The target is subunit IIA of a PTS lactose/cellobiose transporter from Lactobacillales: MMKSNTQSNENLDAAMNLIVNGGNARSSAMAAIKAARMGDFETAAAKLAEADTYIKEAHTKETALLTAEASGEPVNITLLMIHGQDHLMNAITIRDLADEFITLYQRQAKQ

The starting design is a 73-residue minibinder: SEALRAALERARFLLRMIENDFRYLSRELRRLARGLDPDDVDALERKMVEYFGIEIRIVRNLIRRLERAARAA

Structure prediction before any mutation:
Amino acid sequence: MMKSNTQSNENLDAAMNLIVNGGNARSSAMAAIKAARMGDFETAAAKLAEADTYIKEAHTKETALLTAEASGEPVNITLLMIHGQDHLMNAITIRDLADEFITLYQRQAKQ
Amino acid sequence: SEALRAALERARFLLRMIENDFRYLSRELRRLARGLDPDDVDALERKMVEYFGIEIRIVRNLIRRLERAARAA
Repeated sequence: MMKSNTQSNENLDAAMNLIVNGGNARSSAMAAIKAARMGDFETAAAKLAEADTYIKEAHTKETALLTAEASGEPVNITLLMIHGQDHLMNAITIRDLADEFITLYQRQAKQ
Repeated sequence: SEALRAALERARFLLRMIENDFRYLSRELRRLARGLDPDDVDALERKMVEYFGIEIRIVRNLIRRLERAARAA
């Protein structure tokens, strides 16, 4: 009972952490692209760094669950955790693409 | 059930968001392409198509499984 309640709270925390930080990372990465389009590469770099911070934070609750599973403890995966992981996957994709867009905007500005 | 319906709505919302992101960035790339090396533009376009294709397939598969579970309940 106590282990069930503790893991249930950890699962909810991990899911919400993934969703919130993933969403913030995506938003910051999109803002980086917008800033680069305007030629504001200082803001673009700052927003990309923000996105990286949110992605790092999104992983903080997930690591504990992965460690427990690797130690042989069963981990209950919820649909909300899967949803959160999908948000993080999308955010990482947008962040990586933003880096590429910034590079190309920088090249365009030099021409 | 209500839990399955909520999960299905969340997955459908995520799919729409991913599809919108792909359309937006595709338009941005076409605007950016003017005056740049076509090889650089093509490389980024291929990466975009690959990444979004994988994400869309993953989320569509989840939606399909949730729809099946909802019918079986």

The site is a helical surface of the target, and the binder lays two helices along it. At one end are target L79, L80 and H83, followed by the polar D86, H87, N90 and T93. Beyond them, target M30, I94, L97, F101 and L104 form a hydrophobic patch bordered by the charged R26, R37, E100 and R107.

All structures and outcomes here come from computation, and none has been measured. Each round makes substitutions in the parent, the best design up to that point, and compares the variant with it. Substitutions are always in the binder.

## Round 1: L25->V

L25, in the first helix, packs against target M30 and F101. With L25->V, the binder is predicted to grip the target far less well.

Valine keeps the contact with F101 but loses M30. It is one carbon shorter and branches close to the backbone, so it probably cannot span the hydrophobic patch as leucine does.

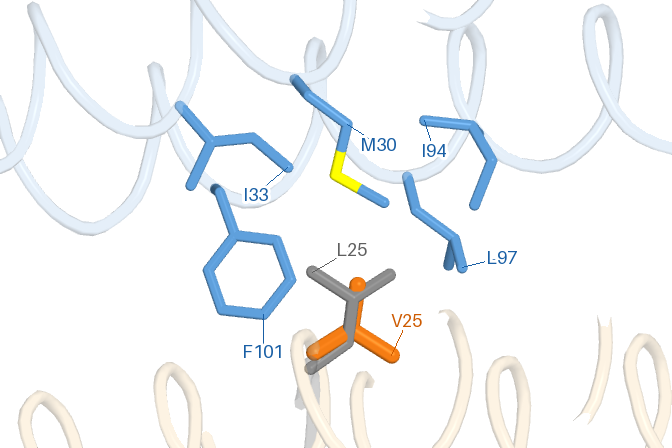
L25->V near target M30, I33, I94, L97 and F101, with the old side chain in gray, the new one in orange and target residues in blue. Throughout, dashed lines are the polar contacts of just the one model drawn; only those that persist from model to model count as bonds in the text.

## Round 2: L32->A/L62->F

L32, late in the first helix, packs against target F101, L104, Y105 and Q108. L62, in the second, only grazes target I82 and D86. The computed effect of the pair is unfavorable.

Alanine gives up the packing on F101 and Q108, while phenylalanine gains target L79 and I82. The loss at 32 may outweigh the gain at 62, but neither substitution is tested alone.

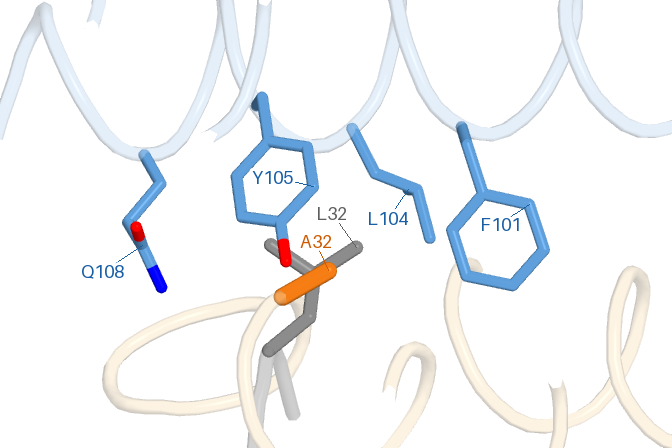
L32->A beside target F101, L104, Y105 and Q108.

## Round 3: Y51->K/I58->V

Both residues lie in the second helix, Y51 against target T93 and L97, and I58 against target M89. Modelled binding of this variant shows a gain over the parent, and both substitutions are carried forward.

Lysine keeps only T93, and valine just brushes target D86 and M89. Reduced contact does not explain an improvement, and the credit cannot be divided between the two.

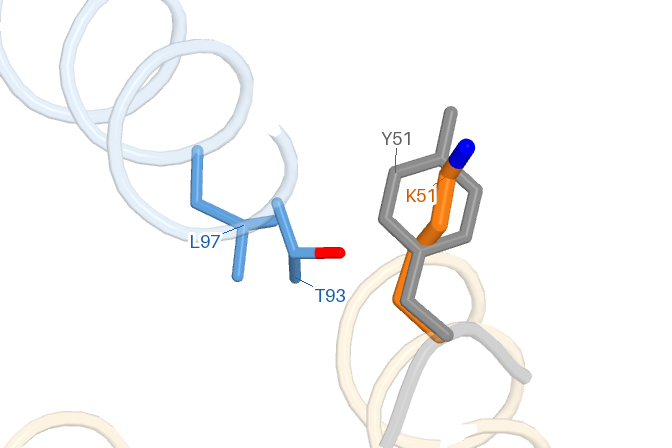
Y51->K beside target T93 and L97.

## Round 4: L62->I

L62 makes only glancing contact with target I82 and D86. With isoleucine here, the predicted grip is weaker.

I62 lightly touches D86 alone, and binder L66 loses its packing on target L79. Moving the branch toward the backbone may disturb how this end of the helix sits.

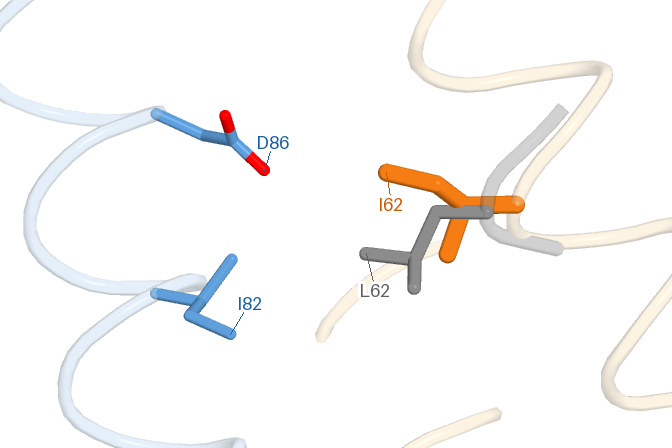
L62->I near target I82 and D86.

## Round 5: E55->A

E55, midway along the second helix, packs against target M89, N90 and T93 and hydrogen-bonds to the last two. The substitution is computed to be unfavorable.

Alanine makes no steady contact with the target. It removes packing and hydrogen bonds together, so either could account for the loss.

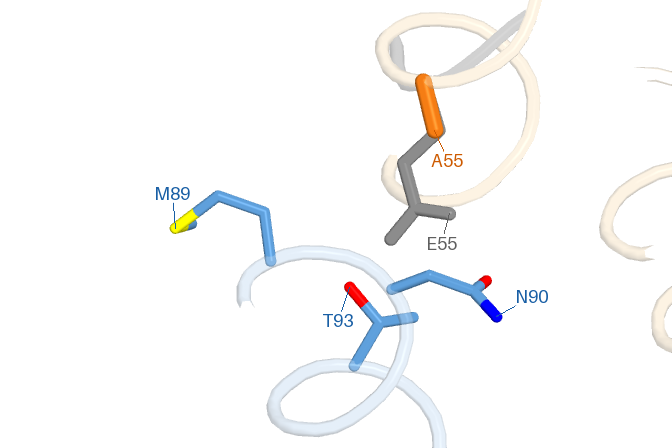
E55->A opposite target M89, N90 and T93.

## Round 6: M17->F

M17, in the first helix, packs against target R26. Predicted binding of the variant shows a loss relative to the parent.

Phenylalanine still meets R26, but contacts shift along the helix. Binder L4 gains target N76, for example, while binder A7 and R10 lose target L79 and L80. A rigid ring may displace the helix where flexible methionine adapts.

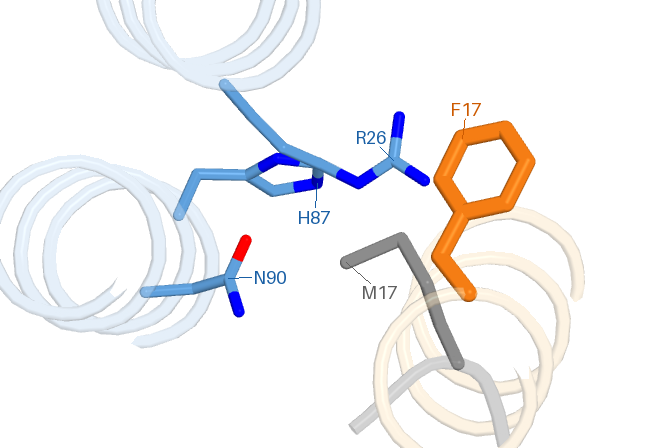
M17->F near target R26, H87 and N90.

## Round 7: I18->D/E55->N

I18 packs against target N90 from the first helix, while E55 contacts target M89, N90 and T93 from the second. With both replaced, the modelled grip is far weaker.

Aspartate scarcely reaches N90, and asparagine keeps only a hydrogen bond to it. Both helices thus lose packing at the center of the site. A new negative charge near target D86 may add to the cost, though the causes cannot be separated.

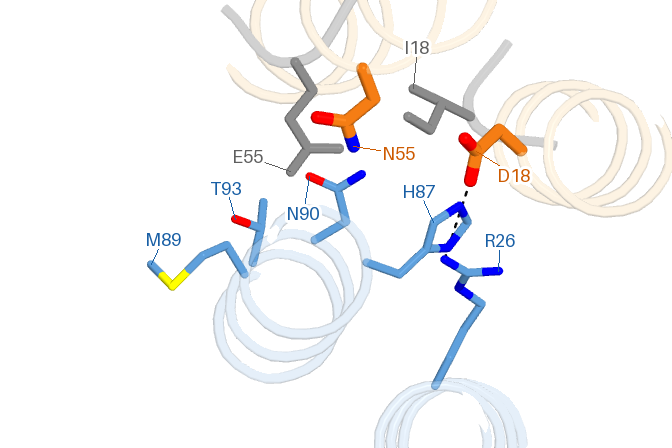
I18->D/E55->N among target R26, H87, M89, N90 and T93.

## Round 8: K51->H

K51 packs against target T93. The predicted effect of histidine is unfavorable.

H51 also packs against T93, so the contacts offer no explanation. Lysine's flexibility or positive charge may suit a position near the acidic target E100.

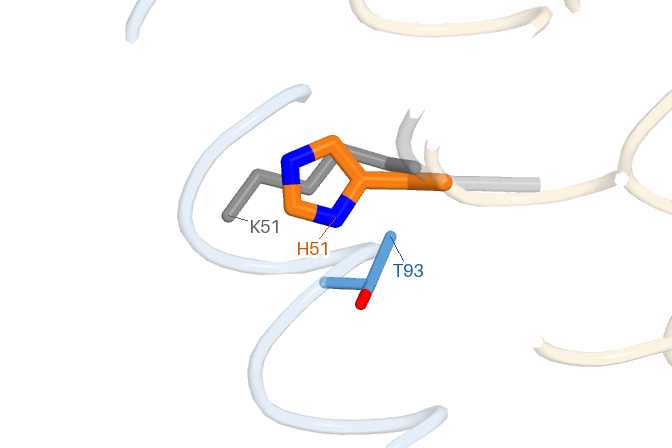
K51->H beside target T93.

## Round 9: R31->E

R31, near the end of the first helix, lies close to the like charge of target R37. Computed binding of this variant shows a large loss against the parent.

E31 forms a backbone hydrogen bond with R37 but no salt bridge, and the whole binder shifts. Binder A7 loses target L79, and binder R10 trades target L80 and H83 for L79. Reversing a charge to relieve an apparent repulsion can evidently alter the pose well beyond that residue.

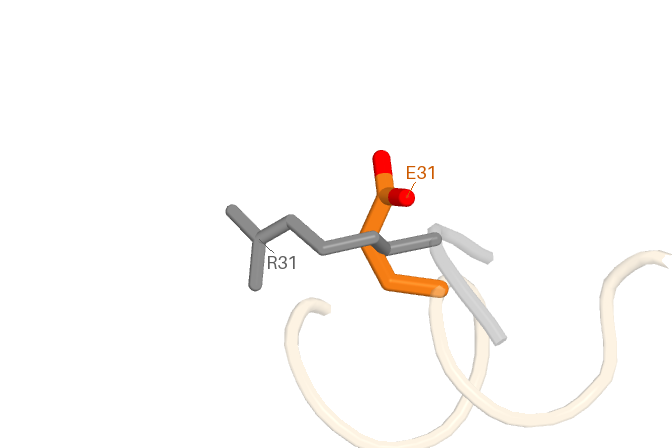
R31->E, with the old binder superimposed on the new pose and no target residue near enough to be drawn.

## Round 10: E28->D

E28, in the first helix, forms a salt bridge with target R37, packs against R37 and target F101, and hydrogen-bonds to target Y105. With aspartate, the binder is predicted to grip better, and this variant becomes the parent.

D28 keeps the salt bridge and hydrogen bond and packs against both F101 and Y105. Binder L25 gains target I33, although binder L32 loses target Q108. The shorter side chain may let the helix settle closer while preserving its polar contacts.

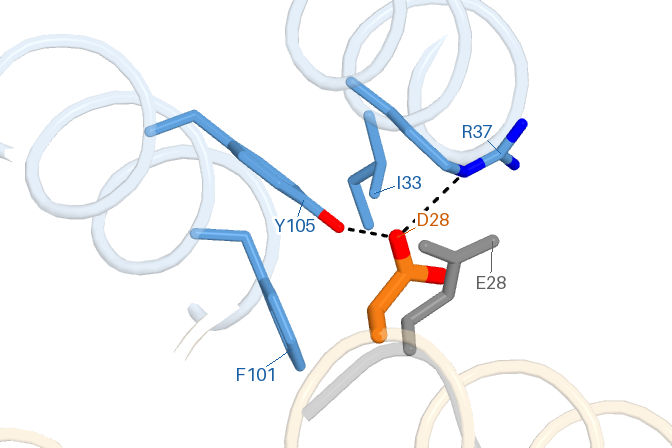
E28->D among target I33, R37, F101 and Y105.

## Round 11: L32->I/M48->I

L32 packs against target F101, L104 and Y105, and M48, in the second helix, against target L97 and F101. The pair is computed to be strongly unfavorable.

I48 keeps both partners, but I32 loses F101, and binder R31 and R34 lose backbone hydrogen bonds to target Q108. Two side chains branched near the backbone may fit poorly around F101, though neither can be blamed individually.

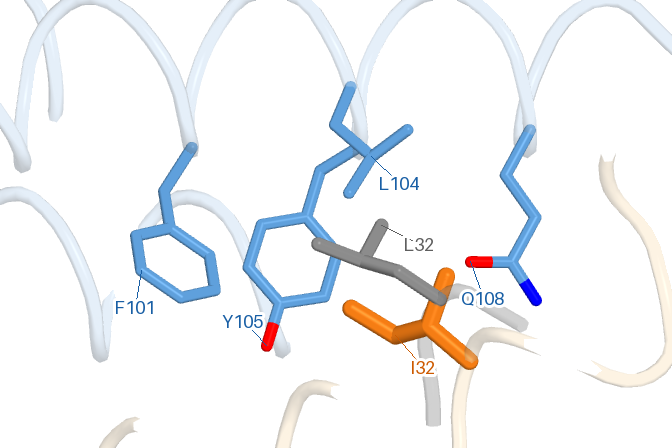
L32->I near target F101, L104, Y105 and Q108.

## Round 12: V59->N

V59, in the second helix, packs against target D86. Modelled binding of the asparagine variant falls below that of the parent.

N59 hardly touches D86, and binder E55 and V58 lose packing on target N90 and M89, respectively. Valine's compact nonpolar surface probably helps seat this stretch of helix.

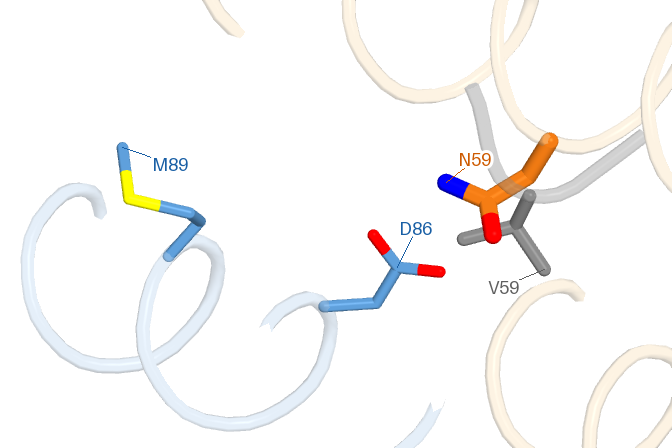
V59->N near target D86 and M89.

## Round 13: A3->M

A3, at the start of the first helix, only skims target N76. With methionine, the predicted grip is about the same, and the parent is kept.

M3 packs against target L12 and N76. These contacts lie at the rim of the site, where the benefit of burying a flexible side chain may only offset the cost of ordering it.

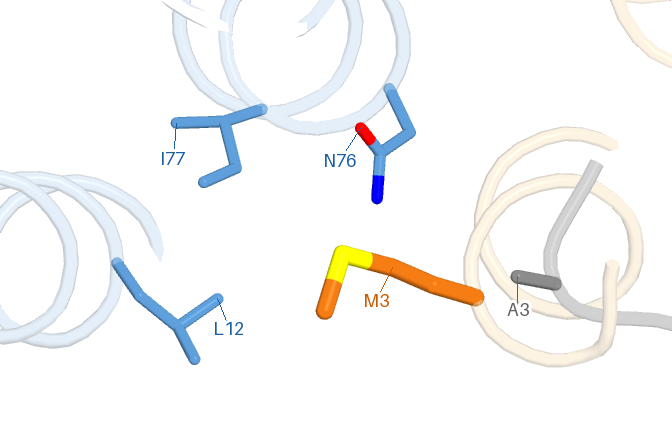
A3->M near target L12, N76 and I77.

## Round 14: A11->Q

A11, in the first helix, makes slight contact with target H83. The computed effect of glutamine is favorable, and it is carried forward.

Q11 hydrogen-bonds to target H83 and D86, while binder M17 and I18 regain packing on target H87 and N90. Its long side chain ends in an amide that can both donate and accept hydrogen bonds, which probably suits two polar partners that alanine cannot engage.

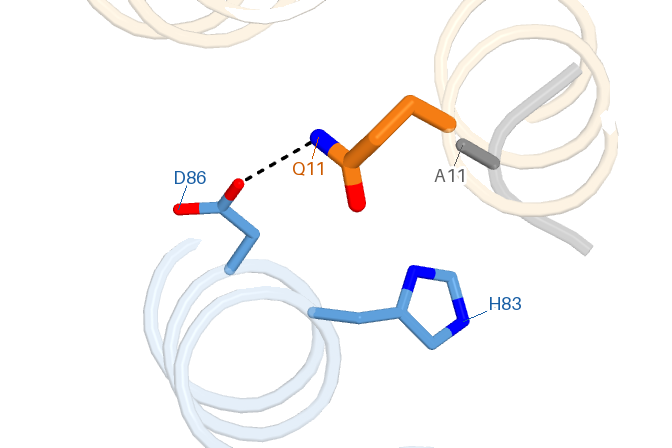
A11->Q beside target H83 and D86.

## Round 15: L36->F/V58->I

L36, in the loop between the helices, packs against target L104, R107 and Q108, and V58 against target M89. Predicted binding of the variant shows a large loss relative to the parent.

Both new residues keep the same partners, but binder D28 loses packing on target Y105, and binder R31 its backbone hydrogen bond to Q108. Added bulk may push the binder out of place. Because L36 changes too, this is not a clean test of restoring I58.

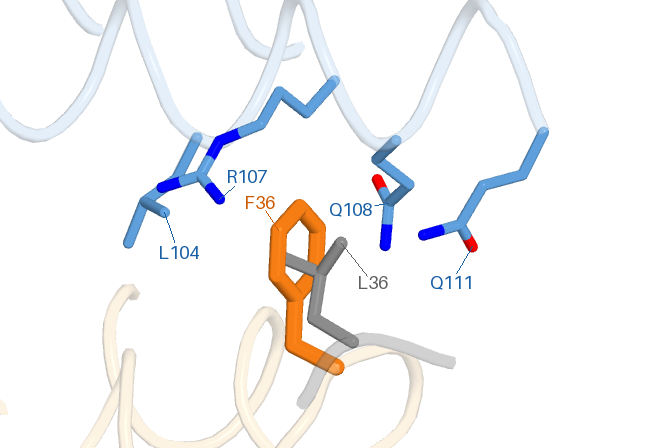
L36->F near target L104, R107, Q108 and Q111.

## Round 16: R10->T/R34->L

R10, in the first helix, packs against target L80 and H83. R34, in the loop, forms a backbone hydrogen bond with target Q108. With both replaced, the modelled grip is weaker.

Threonine reaches only H83, and leucine has no lasting contact with the target. Arginine's long stem can serve as a packing surface, which may matter at position 10, but either change could be responsible.

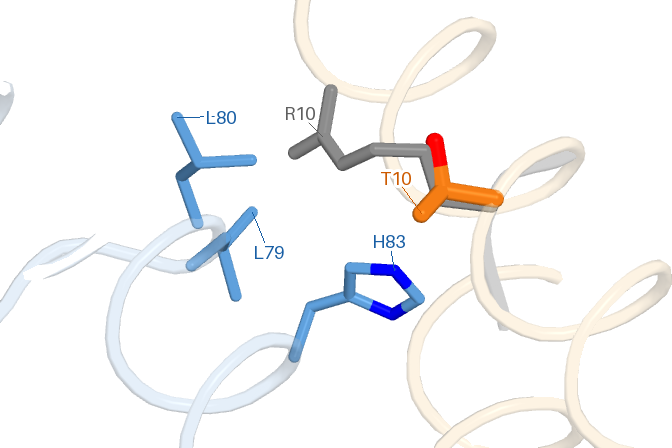
R10->T near target L79, L80 and H83.

## Round 17: L14->Q/D21->T

In the first helix, L14 packs against target H83, D86 and H87. D21 forms a salt bridge with target R26 and packs against target M30 and I94. The predicted effect is strongly unfavorable.

The variant cannot be placed on the target with confidence, so its contacts are unknown. Removing a central nonpolar residue and a charge pair together plausibly leaves the helix poorly anchored.

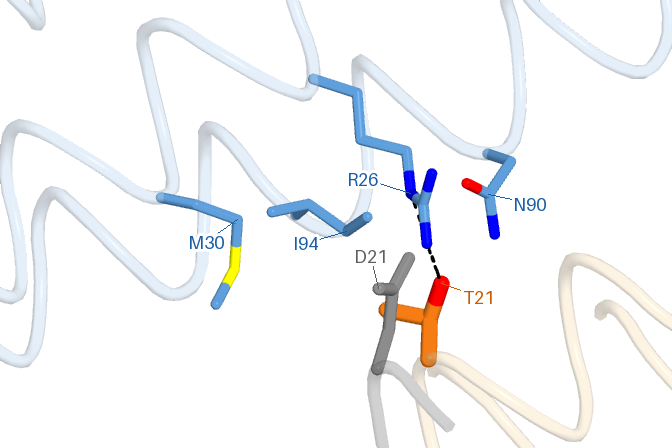
D21->T near target R26, M30, N90 and I94.

## Round 18: D28->H

D28 forms a salt bridge with target R37, packs against target F101 and Y105, and hydrogen-bonds to Y105. Computed binding of the histidine variant is on a par with the parent, which is retained.

H28 loses the salt bridge, keeps the hydrogen bond, and packs against target I33, R37, F101 and Y105. Broader packing appears to compensate for the missing charge.

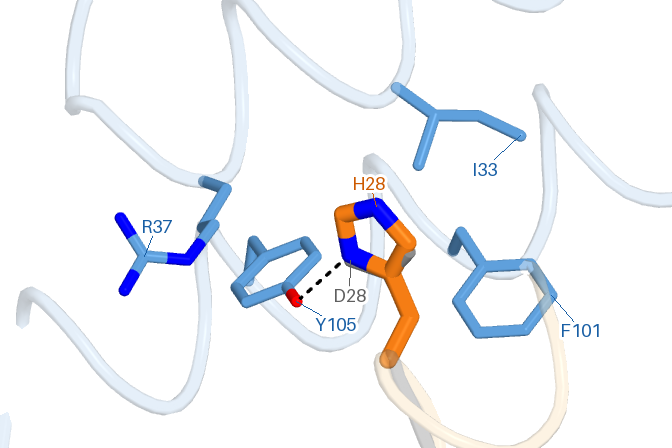
D28->H among target I33, R37, F101 and Y105.

## Round 19: L32->I/E55->V

L32 packs against target F101, L104 and Y105. E55 packs against target M89, N90 and T93, with hydrogen bonds to the last two. With both replaced, the predicted grip is about the same, and the parent stands.

I32 keeps only Y105, while V55 packs against all three of glutamate's partners without hydrogen bonds. Set beside alanine in round 5, this suggests that filling the space at 55 matters more than the bonds. It also suggests that L32->I alone does not explain round 11, although effects within a pair may cancel.

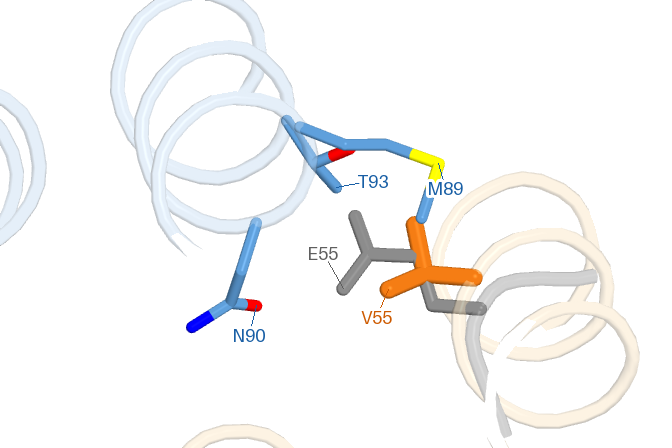
E55->V opposite target M89, N90 and T93.

## The resulting design

The best design is the variant from round 14: SEALRAALERQRFLLRMIENDFRYLSRDLRRLARGLDPDDVDALERKMVEKFGIEIRVVRNLIRRLERAARAA

It carries A11->Q/E28->D/Y51->K/I58->V. Its interface is modelled with confidence, and it is predicted to bind far better than the starting design.

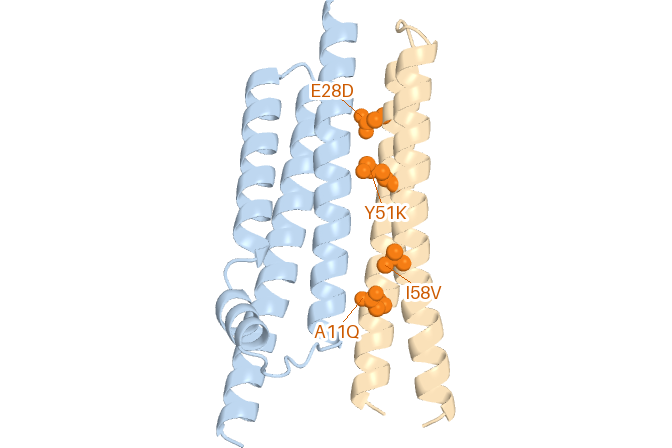
The final complex, with the target in pale blue, the binder in pale orange and side chains that differ from the start as orange spheres.

## What the target wants from a binder

The predictions favor close nonpolar packing on the patch around target F101, supplied by binder L25, L29, L32, L44, M48 and F52. Leucine's reach at 25 has the clearest support, while L29, L44 and F52 are untested. Around the patch, binder D21, D28, D40 and K47 pair with target R26, R37, R107 and E100, respectively. At 28, aspartate is preferred to glutamate, and histidine does about as well as aspartate.

Along the polar stretch, the predictions favor glutamine at binder position 11 to hydrogen-bond with target H83 and D86, with L14 and I18 packing alongside. Position 55 appears to need a side chain that covers target M89, N90 and T93. Lysine at 51 with valine at 58 is favored as a pair, and positions 17, 59 and 62 do better with methionine, valine and leucine than with the alternatives tried.

The models argue against shortening L25, cutting position 55 back to alanine, reversing the charge of R31, or replacing L14 and D21 together. Extra bulk brings no predicted advantage at the rim, and phenylalanine at 17 is unfavorable. The favored side chains reach their partners while leaving the rest of the binder well seated.